The target was an ApaG domain-containing protein from Verrucomicrobiota, possibly one domain of a longer chain.

Target sequence: MYVPHIDAPEDKPFAFVYFITVMNRAKVNVTIKARKWIVREADGECTVVEGLGVVGETPLIEPGDDFTYNSYHVILHDAEVQGTLFGSTESGEIFSVRIPDFTLRQPLSDA

Starting 67-residue minibinder: RLRIFYLDDVLVIEIELEVEDNEPPSITIVISYYKVKKGNDRYRVFIFEFYRNGRRVGLTVIIIKER

Predicted starting complex, target first:
């Protein structure tokens, strides 16, 4: 979602907010540990955002529960986004899963 | 689109559907996890279902053999 009122750097003026919900249908607790985002802009610039946690947290999601958060990226040109989520079960199994790619399109530059 | 591959001993099955939507404001990831026994072998199975704006956009199955 394009959000024109967020303070964005002058060299990347378009900010997009997106919402992520993680639903736990397992019968064990699931903890989200980290994320990695790769934002490839149409001019070839590639930005990698990775680190521990999501929005400063490592949420533990109980069976049948969910956790929703939002994040944002700033861009200058249209972009494709690749995301990876990292987590674990309470029994110590670790996972990494790629989120299907999506696009960010700037609202006034369909050129 | 279907991809099947190994990362070391981990089998990964990814199914990605064609999406006609614009940039989605909402992404949902549904996580299922199972412990499976087959003979003397034990497996851990993750199933990830992906939704964007309420539409299914993908499915990933990760199968890990215990040692």
């Amino acid at each position: 979602m394009y959000v024109p009122h967020i303070d964005a750097p002058e060299d990347k003026p378009f900010a997009f907010v997106y919402f992520i919900t993680v639903m736990n249908r397992a019968k064990v607790n699931v903890t989200i540990k980290a994320r990695k985002w790769i934002v490839r802009e149409a001019d070839g610039e590639c930005t990698v955002v990775e680190g521990l946690g999501v929005v400063g947290e490592t949420p533990l999601i109980e069976p049948g529960d969910d956790f929703t958060y939002n994040s944002y990226h700033v861009i200058l040109h249209d972009a494709e986004v690749q995301g990876t989520l990292f987590g674990s079960t309470e029994s110590g199994e670790i996972f990494s899963v790629r989120i299907p790619d999506f696009t960010l399109r700037q609202p006034l530059s369909d050129a | 689109r279907l991809r099947i591959f190994y990362l070391d001993d981990v089998l990964v099955i990814e199914i990605e559907l064609e999406v006609e939507d614009n940039e989605p404001p909402s992404i949902t990831i549904v996580i299922s996890y199972y412990k499976v026994k087959k003979g003397n072998d034990r497996y851990r199975v993750f199933i990830f279902e992906f939704y964007r704006n309420g539409r299914r956009v993908g499915l990933t199955v990760i199968i890990i053999k215990e040692r």

The site lay mainly along two target stretches, Val17 to Val30 and Glu93 to Arg105. The binder's third strand paired with the first through backbone hydrogen bonds, while its fourth packed against the second. Nothing was measured in the lab: every structure was predicted, and every effect was judged from the computed interface.

## Mutant 1

With p.Ser26Arg+p.Arg44Val+p.Ile62Leu, the modelled interaction got stronger. Arg26 packed on target Phe19, which serine had only grazed. Val44 still touched target Glu93 but gave up arginine's salt bridge, and Leu62 brushed target Phe95 and Ser96. No substitution could be credited alone, and all three entered the parent.

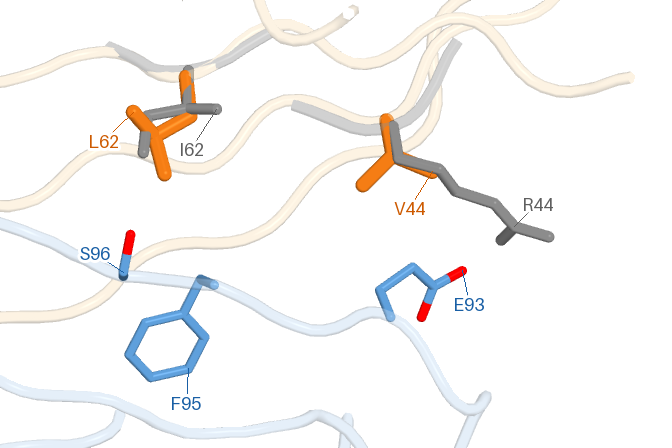
Substitutions p.Arg44Val+p.Ile62Leu (old side chains gray, new orange) beside target Glu93, Phe95 and Ser96 (blue). Throughout, dashed lines are the polar contacts of just the one model drawn; the discussion ignores those that don't recur across predictions.

## Mutant 2

On its own, p.Glu16Arg left predicted binding about level with the parent's. Arginine kept the packing on target Pro100 and added a hydrogen bond to the target Arg98 backbone, evidently for little net gain. It was not retained.

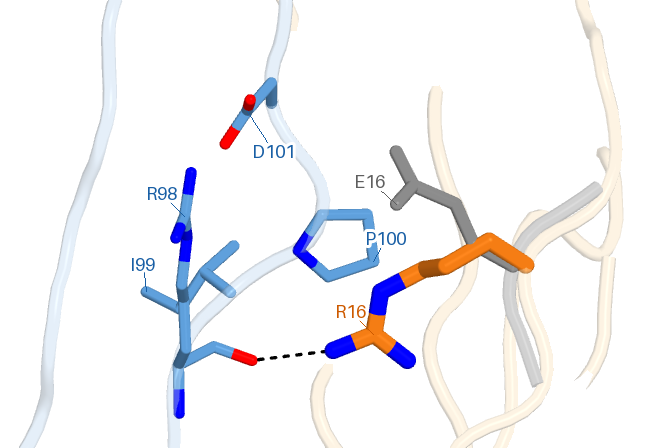
Substitution p.Glu16Arg near target Arg98 and Pro100.

## Mutant 3

The combination p.Glu16Arg+p.Glu20Asp+p.Phe50Leu gave a better predicted binder. Arg16 again bonded to the target Arg98 backbone. Asp20 lost glutamate's salt bridge to target Arg105, and Leu50 kept target Pro100 but released Val97 and Ile99. Binder Ile27 now reached target Pro100, and Leu62 settled on target Phe95, so repacking may have outweighed the losses. This became the parent.

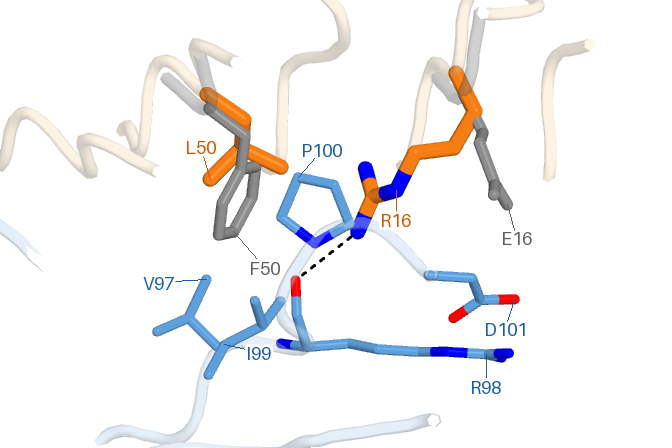
Substitutions p.Glu16Arg+p.Phe50Leu along target Val97 to Asp101.

## Mutant 4

Mutant p.Asn22Asp+p.Ile31Arg+p.Ser32Gly was far less likely to bind, by the model, which could not place it reliably. Ile31 had packed on target Val22 and Phe95 while pairing with the target backbone. A charge in that nonpolar spot, next to a flexible glycine, plausibly disrupted the pairing. The parent stayed.

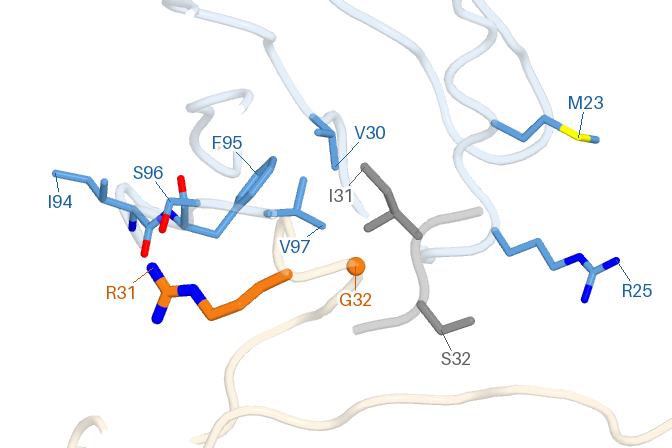
Substitutions p.Ile31Arg+p.Ser32Gly, overlaid on the parent's pose, near target Met23, Arg25 and Phe95.

## Mutant 5

After p.Ser32Gln+p.Arg56Phe, the modelled interaction was stronger. Gln32 only skimmed target Arg25 and Ala26, position 56 had no lasting contact before or after, and binder Glu49 lost a salt bridge to target Arg25. The contacts did not explain the gain. Both substitutions were carried forward.

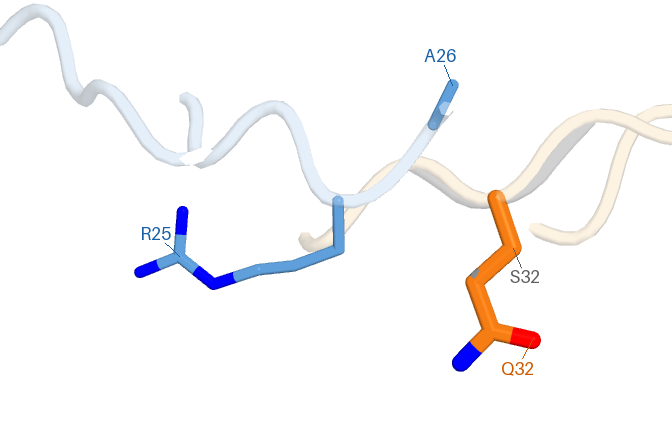
Substitution p.Ser32Gln beside target Arg25 and Ala26.

## Mutant 6

The set p.Thr28Leu+p.Phe48Gly+p.Glu66Gln made a much poorer predicted binder and was dropped. Leu28 kept threonine's packing on target Thr21 and Met23, and Gln66 replaced a like-charge approach to target Glu93 with a hydrogen bond. Gly48, however, left target Phe95 and Val97 without the ring that had covered them, the likeliest cause.

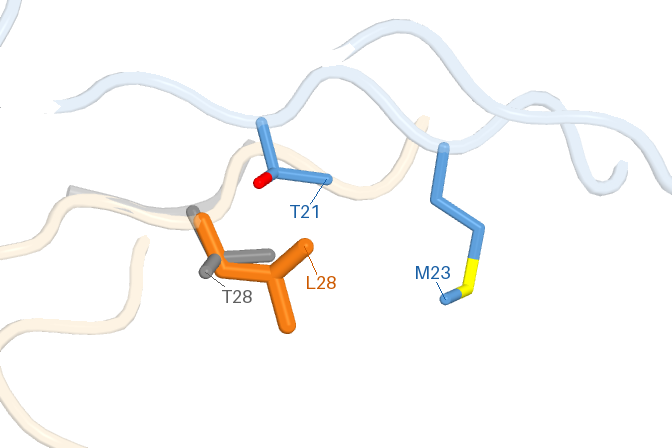
Substitution p.Thr28Leu against target Thr21 and Met23.

## Mutant 7

With p.Pro25Val+p.Phe46Leu+p.Phe48Leu, the modelled interaction got weaker. Val25 preserved proline's contacts, but Leu46 lost target Thr89 and Glu93, and Leu48 lost target Phe95. Leucine seemed too small to replace the rings on this patch, and the parent was kept.

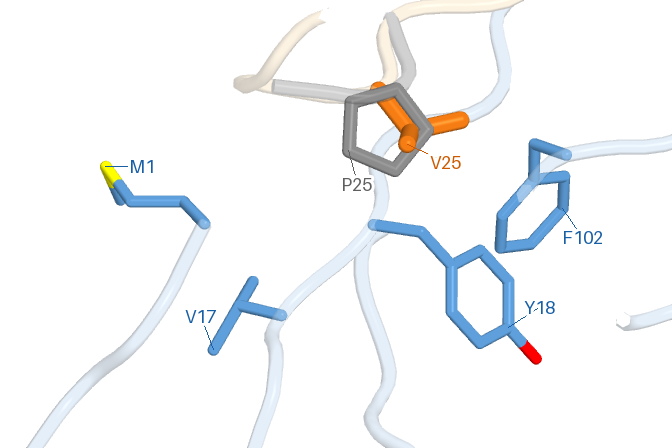
Substitution p.Pro25Val near target Tyr18 and Phe102.

## Mutant 8

By the model, p.Arg26Gln+p.Leu62Arg+p.Ile64Ser was less likely to bind. Gln26 still lay on target Phe19, Arg62 added hydrogen bonds to target Ser96, and Ser64 lost a faint contact with target Ile94. The new bonds may not have repaid making two nonpolar positions polar. None was kept.

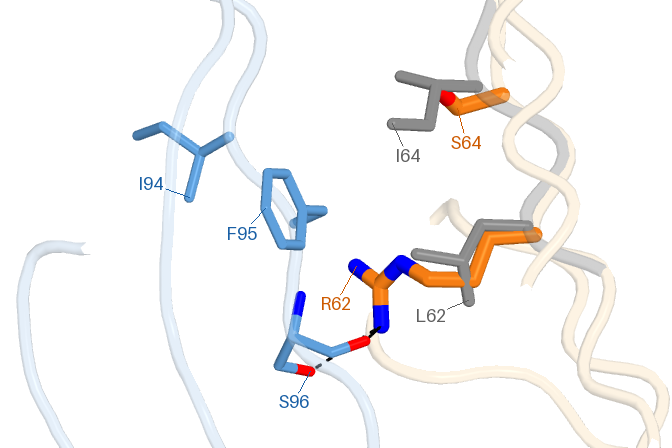
Substitutions p.Leu62Arg+p.Ile64Ser beside target Ile94, Phe95 and Ser96.

## Mutant 9

The single substitution p.Ile27Phe yielded a better predicted binder. Backbone bonds to target Phe19 and Thr21 persisted, while the side chain traded target Ile20 for Phe102 and stayed on Ile99 and Pro100. Binder Asp21 also gained a salt bridge to target Arg105. The ring probably filled this nonpolar site more fully, and it joined the parent.

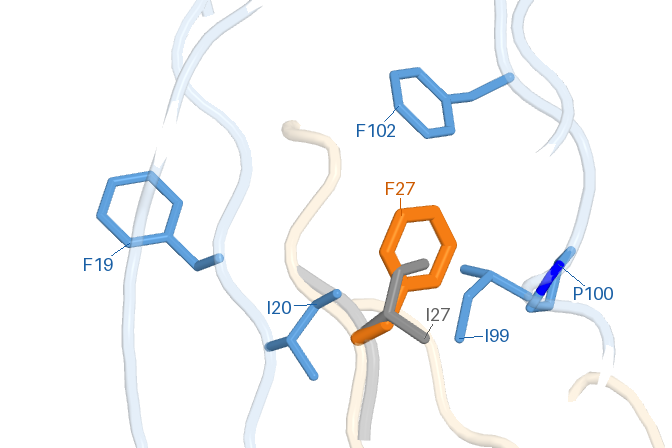
Substitution p.Ile27Phe among target Ile20, Ile99, Pro100 and Phe102.

## Mutant 10

The modelled interaction became much weaker with p.Asp21Ala+p.Phe27His+p.Arg52Thr. Ala21 gave up aspartate's hydrogen bonds to target Thr103 and its salt bridge to Arg105. His27 kept the ring's contacts but put polar atoms among nonpolar neighbours, and either change could have been costly. Position 52 remained marginal. The parent stood.

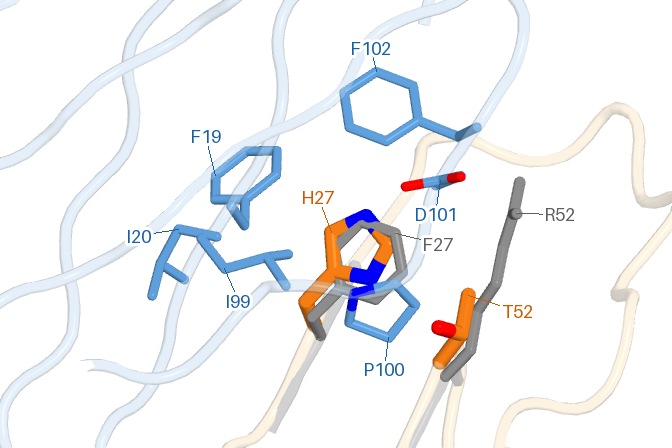
Substitutions p.Phe27His+p.Arg52Thr near target Ile99, Pro100, Asp101 and Phe102.

## Mutant 11

Mutant p.Arg26Gly+p.Leu50Pro was a far poorer predicted binder and was discarded. Gly26 hardly reached target Phe19, although Pro50 still touched target Pro100. Glycine and proline both tend to destabilize strands, which might explain why binder Arg16 and Asp21 also lost polar contacts.

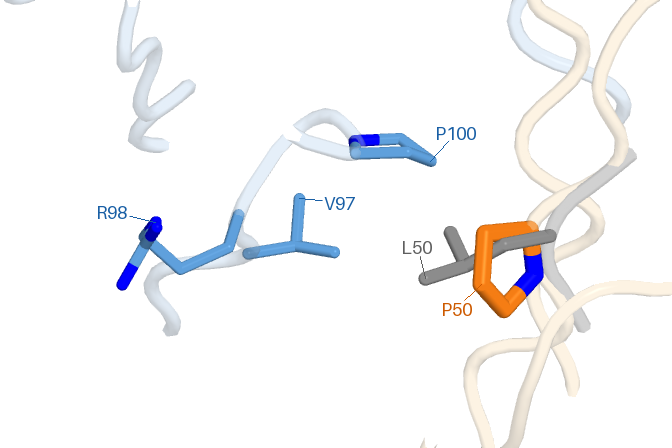
Substitution p.Leu50Pro near target Val97, Arg98 and Pro100.

## Mutant 12

Introducing p.Leu7Tyr+p.Phe27Ile+p.Leu62Met weakened the modelled interaction. Tyr7 lost a slight contact with target Ser96, and Met62 packed on target Phe95 as leucine had. Ile27 still reached target Phe102, but binder Asp21 came away from target Thr103, suggesting that the ring had helped seat that loop. The parent was unchanged.

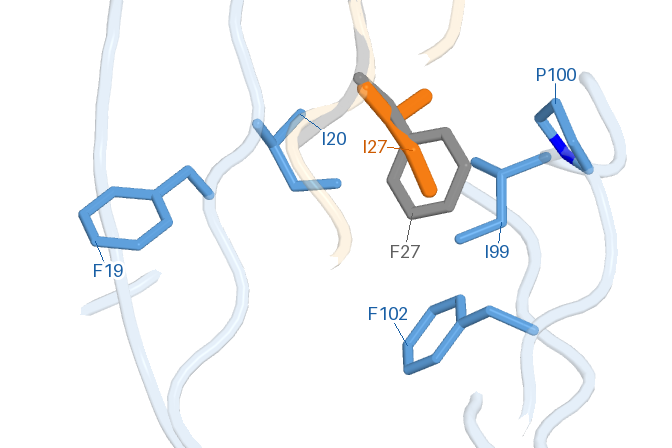
Substitution p.Phe27Ile among target Ile20, Ile99, Pro100 and Phe102.

## Mutant 13

Alone, p.Phe27Leu made the design less likely to bind, by the model. Leucine touched all the ring's partners plus target Ile20, yet binder Asp21 again lost target Thr103. Side-chain shape apparently mattered beyond hydrophobicity, and Phe27 stayed.

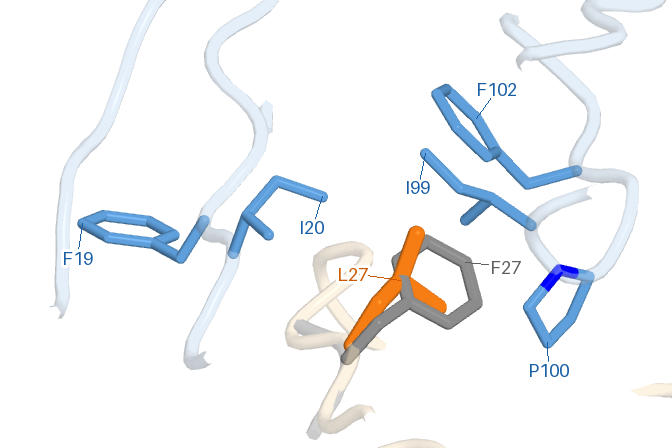
Substitution p.Phe27Leu among target Ile20, Ile99, Pro100 and Phe102.

## Mutant 14

Predicted binding was essentially unchanged by p.Arg3Lys+p.Asn22Gln+p.Tyr33Trp. Lys3 kept a positive charge near target Arg98, and Gln22 lost a glancing contact with target Arg105. Trp33 packed on target Val28, Thr89 and Glu93 without tyrosine's hydrogen bond to Glu93, so that bond seemed dispensable. The mutant was not adopted.

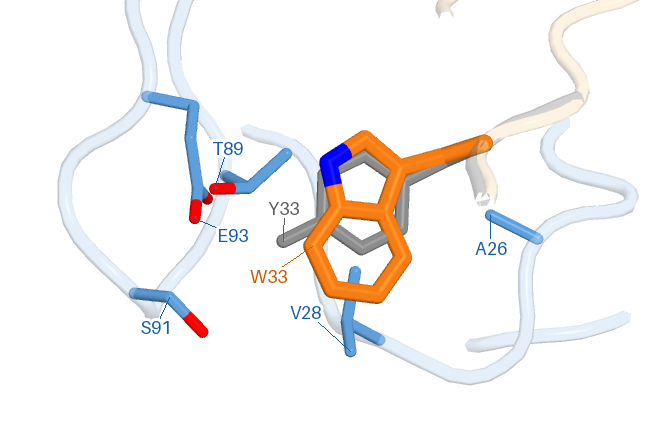
Substitution p.Tyr33Trp near target Ala26, Val28, Thr89 and Glu93.

## Mutant 15

The model rated p.Phe27Leu+p.Arg52Tyr+p.Leu62Ser much less likely to bind. Tyr52 gained packing on target Phe102, but Leu27 lost target Pro100, Ser62 left target Phe95, and binder Asp21 lost its salt bridge. Uncovering Phe95 may have compounded the cost of removing the ring. The parent remained.

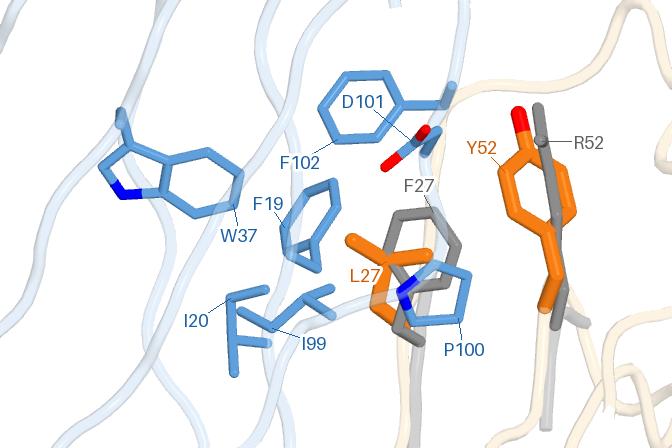
Substitutions p.Phe27Leu+p.Arg52Tyr near target Ile99, Pro100 and Phe102.

## Mutant 16

A poorer predicted binder came from p.Leu7Pro+p.Ile31Leu+p.Glu66Asp. Leu31 kept its backbone bonds but shifted from target Val22 to target Val30 and Phe95, while Asp66 still faced the like charge of target Glu93. Pro7 had no stable target contact and may have distorted the first strand. These were set aside.

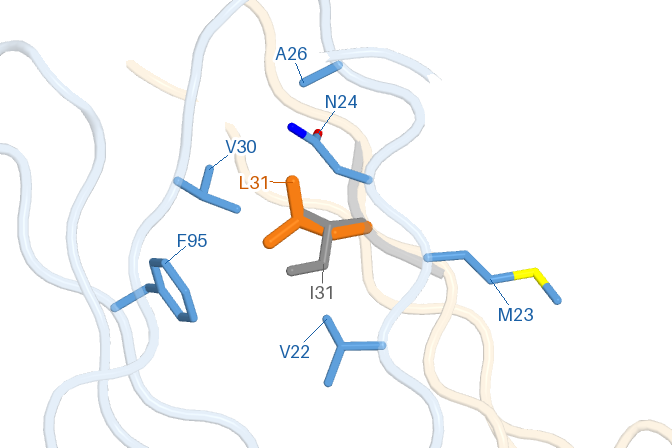
Substitution p.Ile31Leu near target Val22, Val30 and Phe95.

## Mutant 17

With p.Arg16Glu+p.Phe27Ile+p.Ile47Val, the modelled interaction weakened sharply. Glu16 formed a salt bridge to target Arg98 but sat near acidic target Asp101, and position 47 stayed off the interface. Ile27 lost target Pro100 and Phe102, and binder Asp21 left target Thr103, so removing the ring probably contributed. The parent was retained.

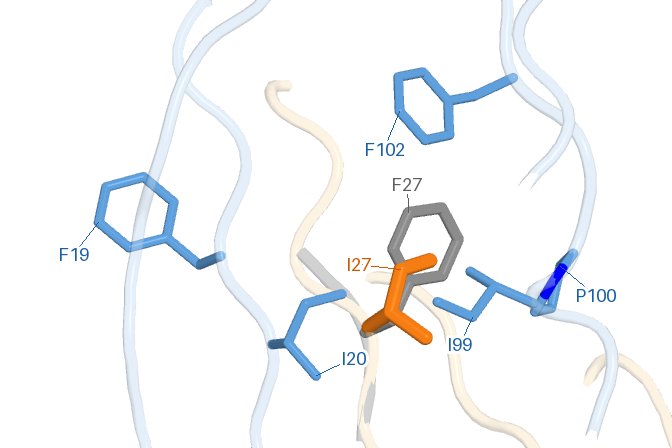
Substitution p.Phe27Ile near target Ile20, Ile99, Pro100 and Phe102.

## Mutant 18

Mutant p.Arg26Glu+p.Val30Leu+p.Ile64Asn was a poorer predicted binder and was not kept. Glu26 still packed on target Phe19, but Leu30 lost target Met23 and Asn64 no longer grazed target Ile94. Thinner nonpolar packing was a possible cause.

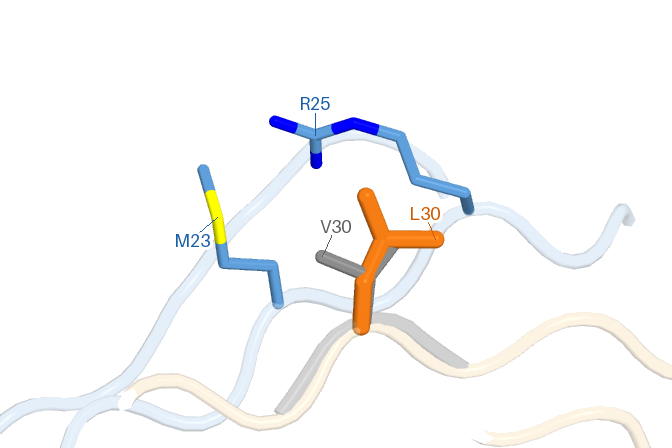
Substitution p.Val30Leu beside target Met23 and Arg25.

## The final design

Mutant 9 was the best overall, combining the substitutions of mutants 1, 3, 5 and 9. It was a far better predicted binder than the start, with a confidently modelled interface.

Final sequence: RLRIFYLDDVLVIEIRLEVDDNEPPRFTIVIQYYKVKKGNDRYVVFIFELYRNGRFVGLTVLIIKER

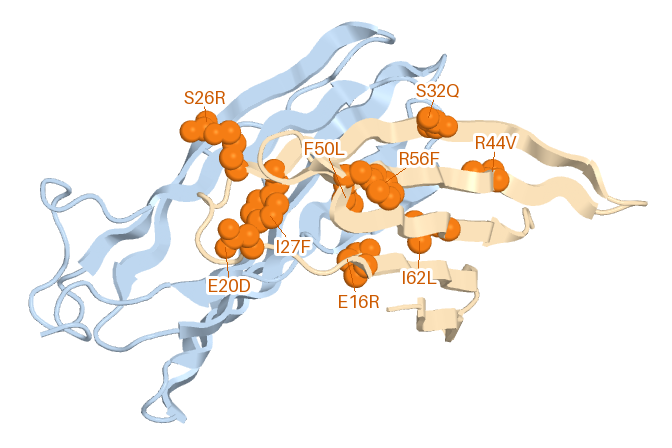
The final complex, with the target pale blue, the binder pale orange and side chains that differ from the start as orange spheres.

The predictions favored a binder strand paired with the target backbone from Phe19 to Ala26, backed by nonpolar side chains. The clearest preference was phenylalanine at binder position 27, against target Ile99, Pro100 and Phe102. Mutants with several substitutions further suggested keeping Phe46 and Phe48 over the target Phe95 patch, with Leu62 alongside, and beta-branched residues at 30 and 31. They also pointed to a long side chain at 26 over target Phe19, and to Asp21 facing target Thr103 and Arg105. Position 33 appeared to accept either tyrosine or tryptophan.

The predictions disfavored mutants that put glycine or proline into strands, shrank the aromatic side chains, or made nonpolar contact positions polar. An added hydrogen bond or salt bridge did not rescue predicted binding when that packing was lost.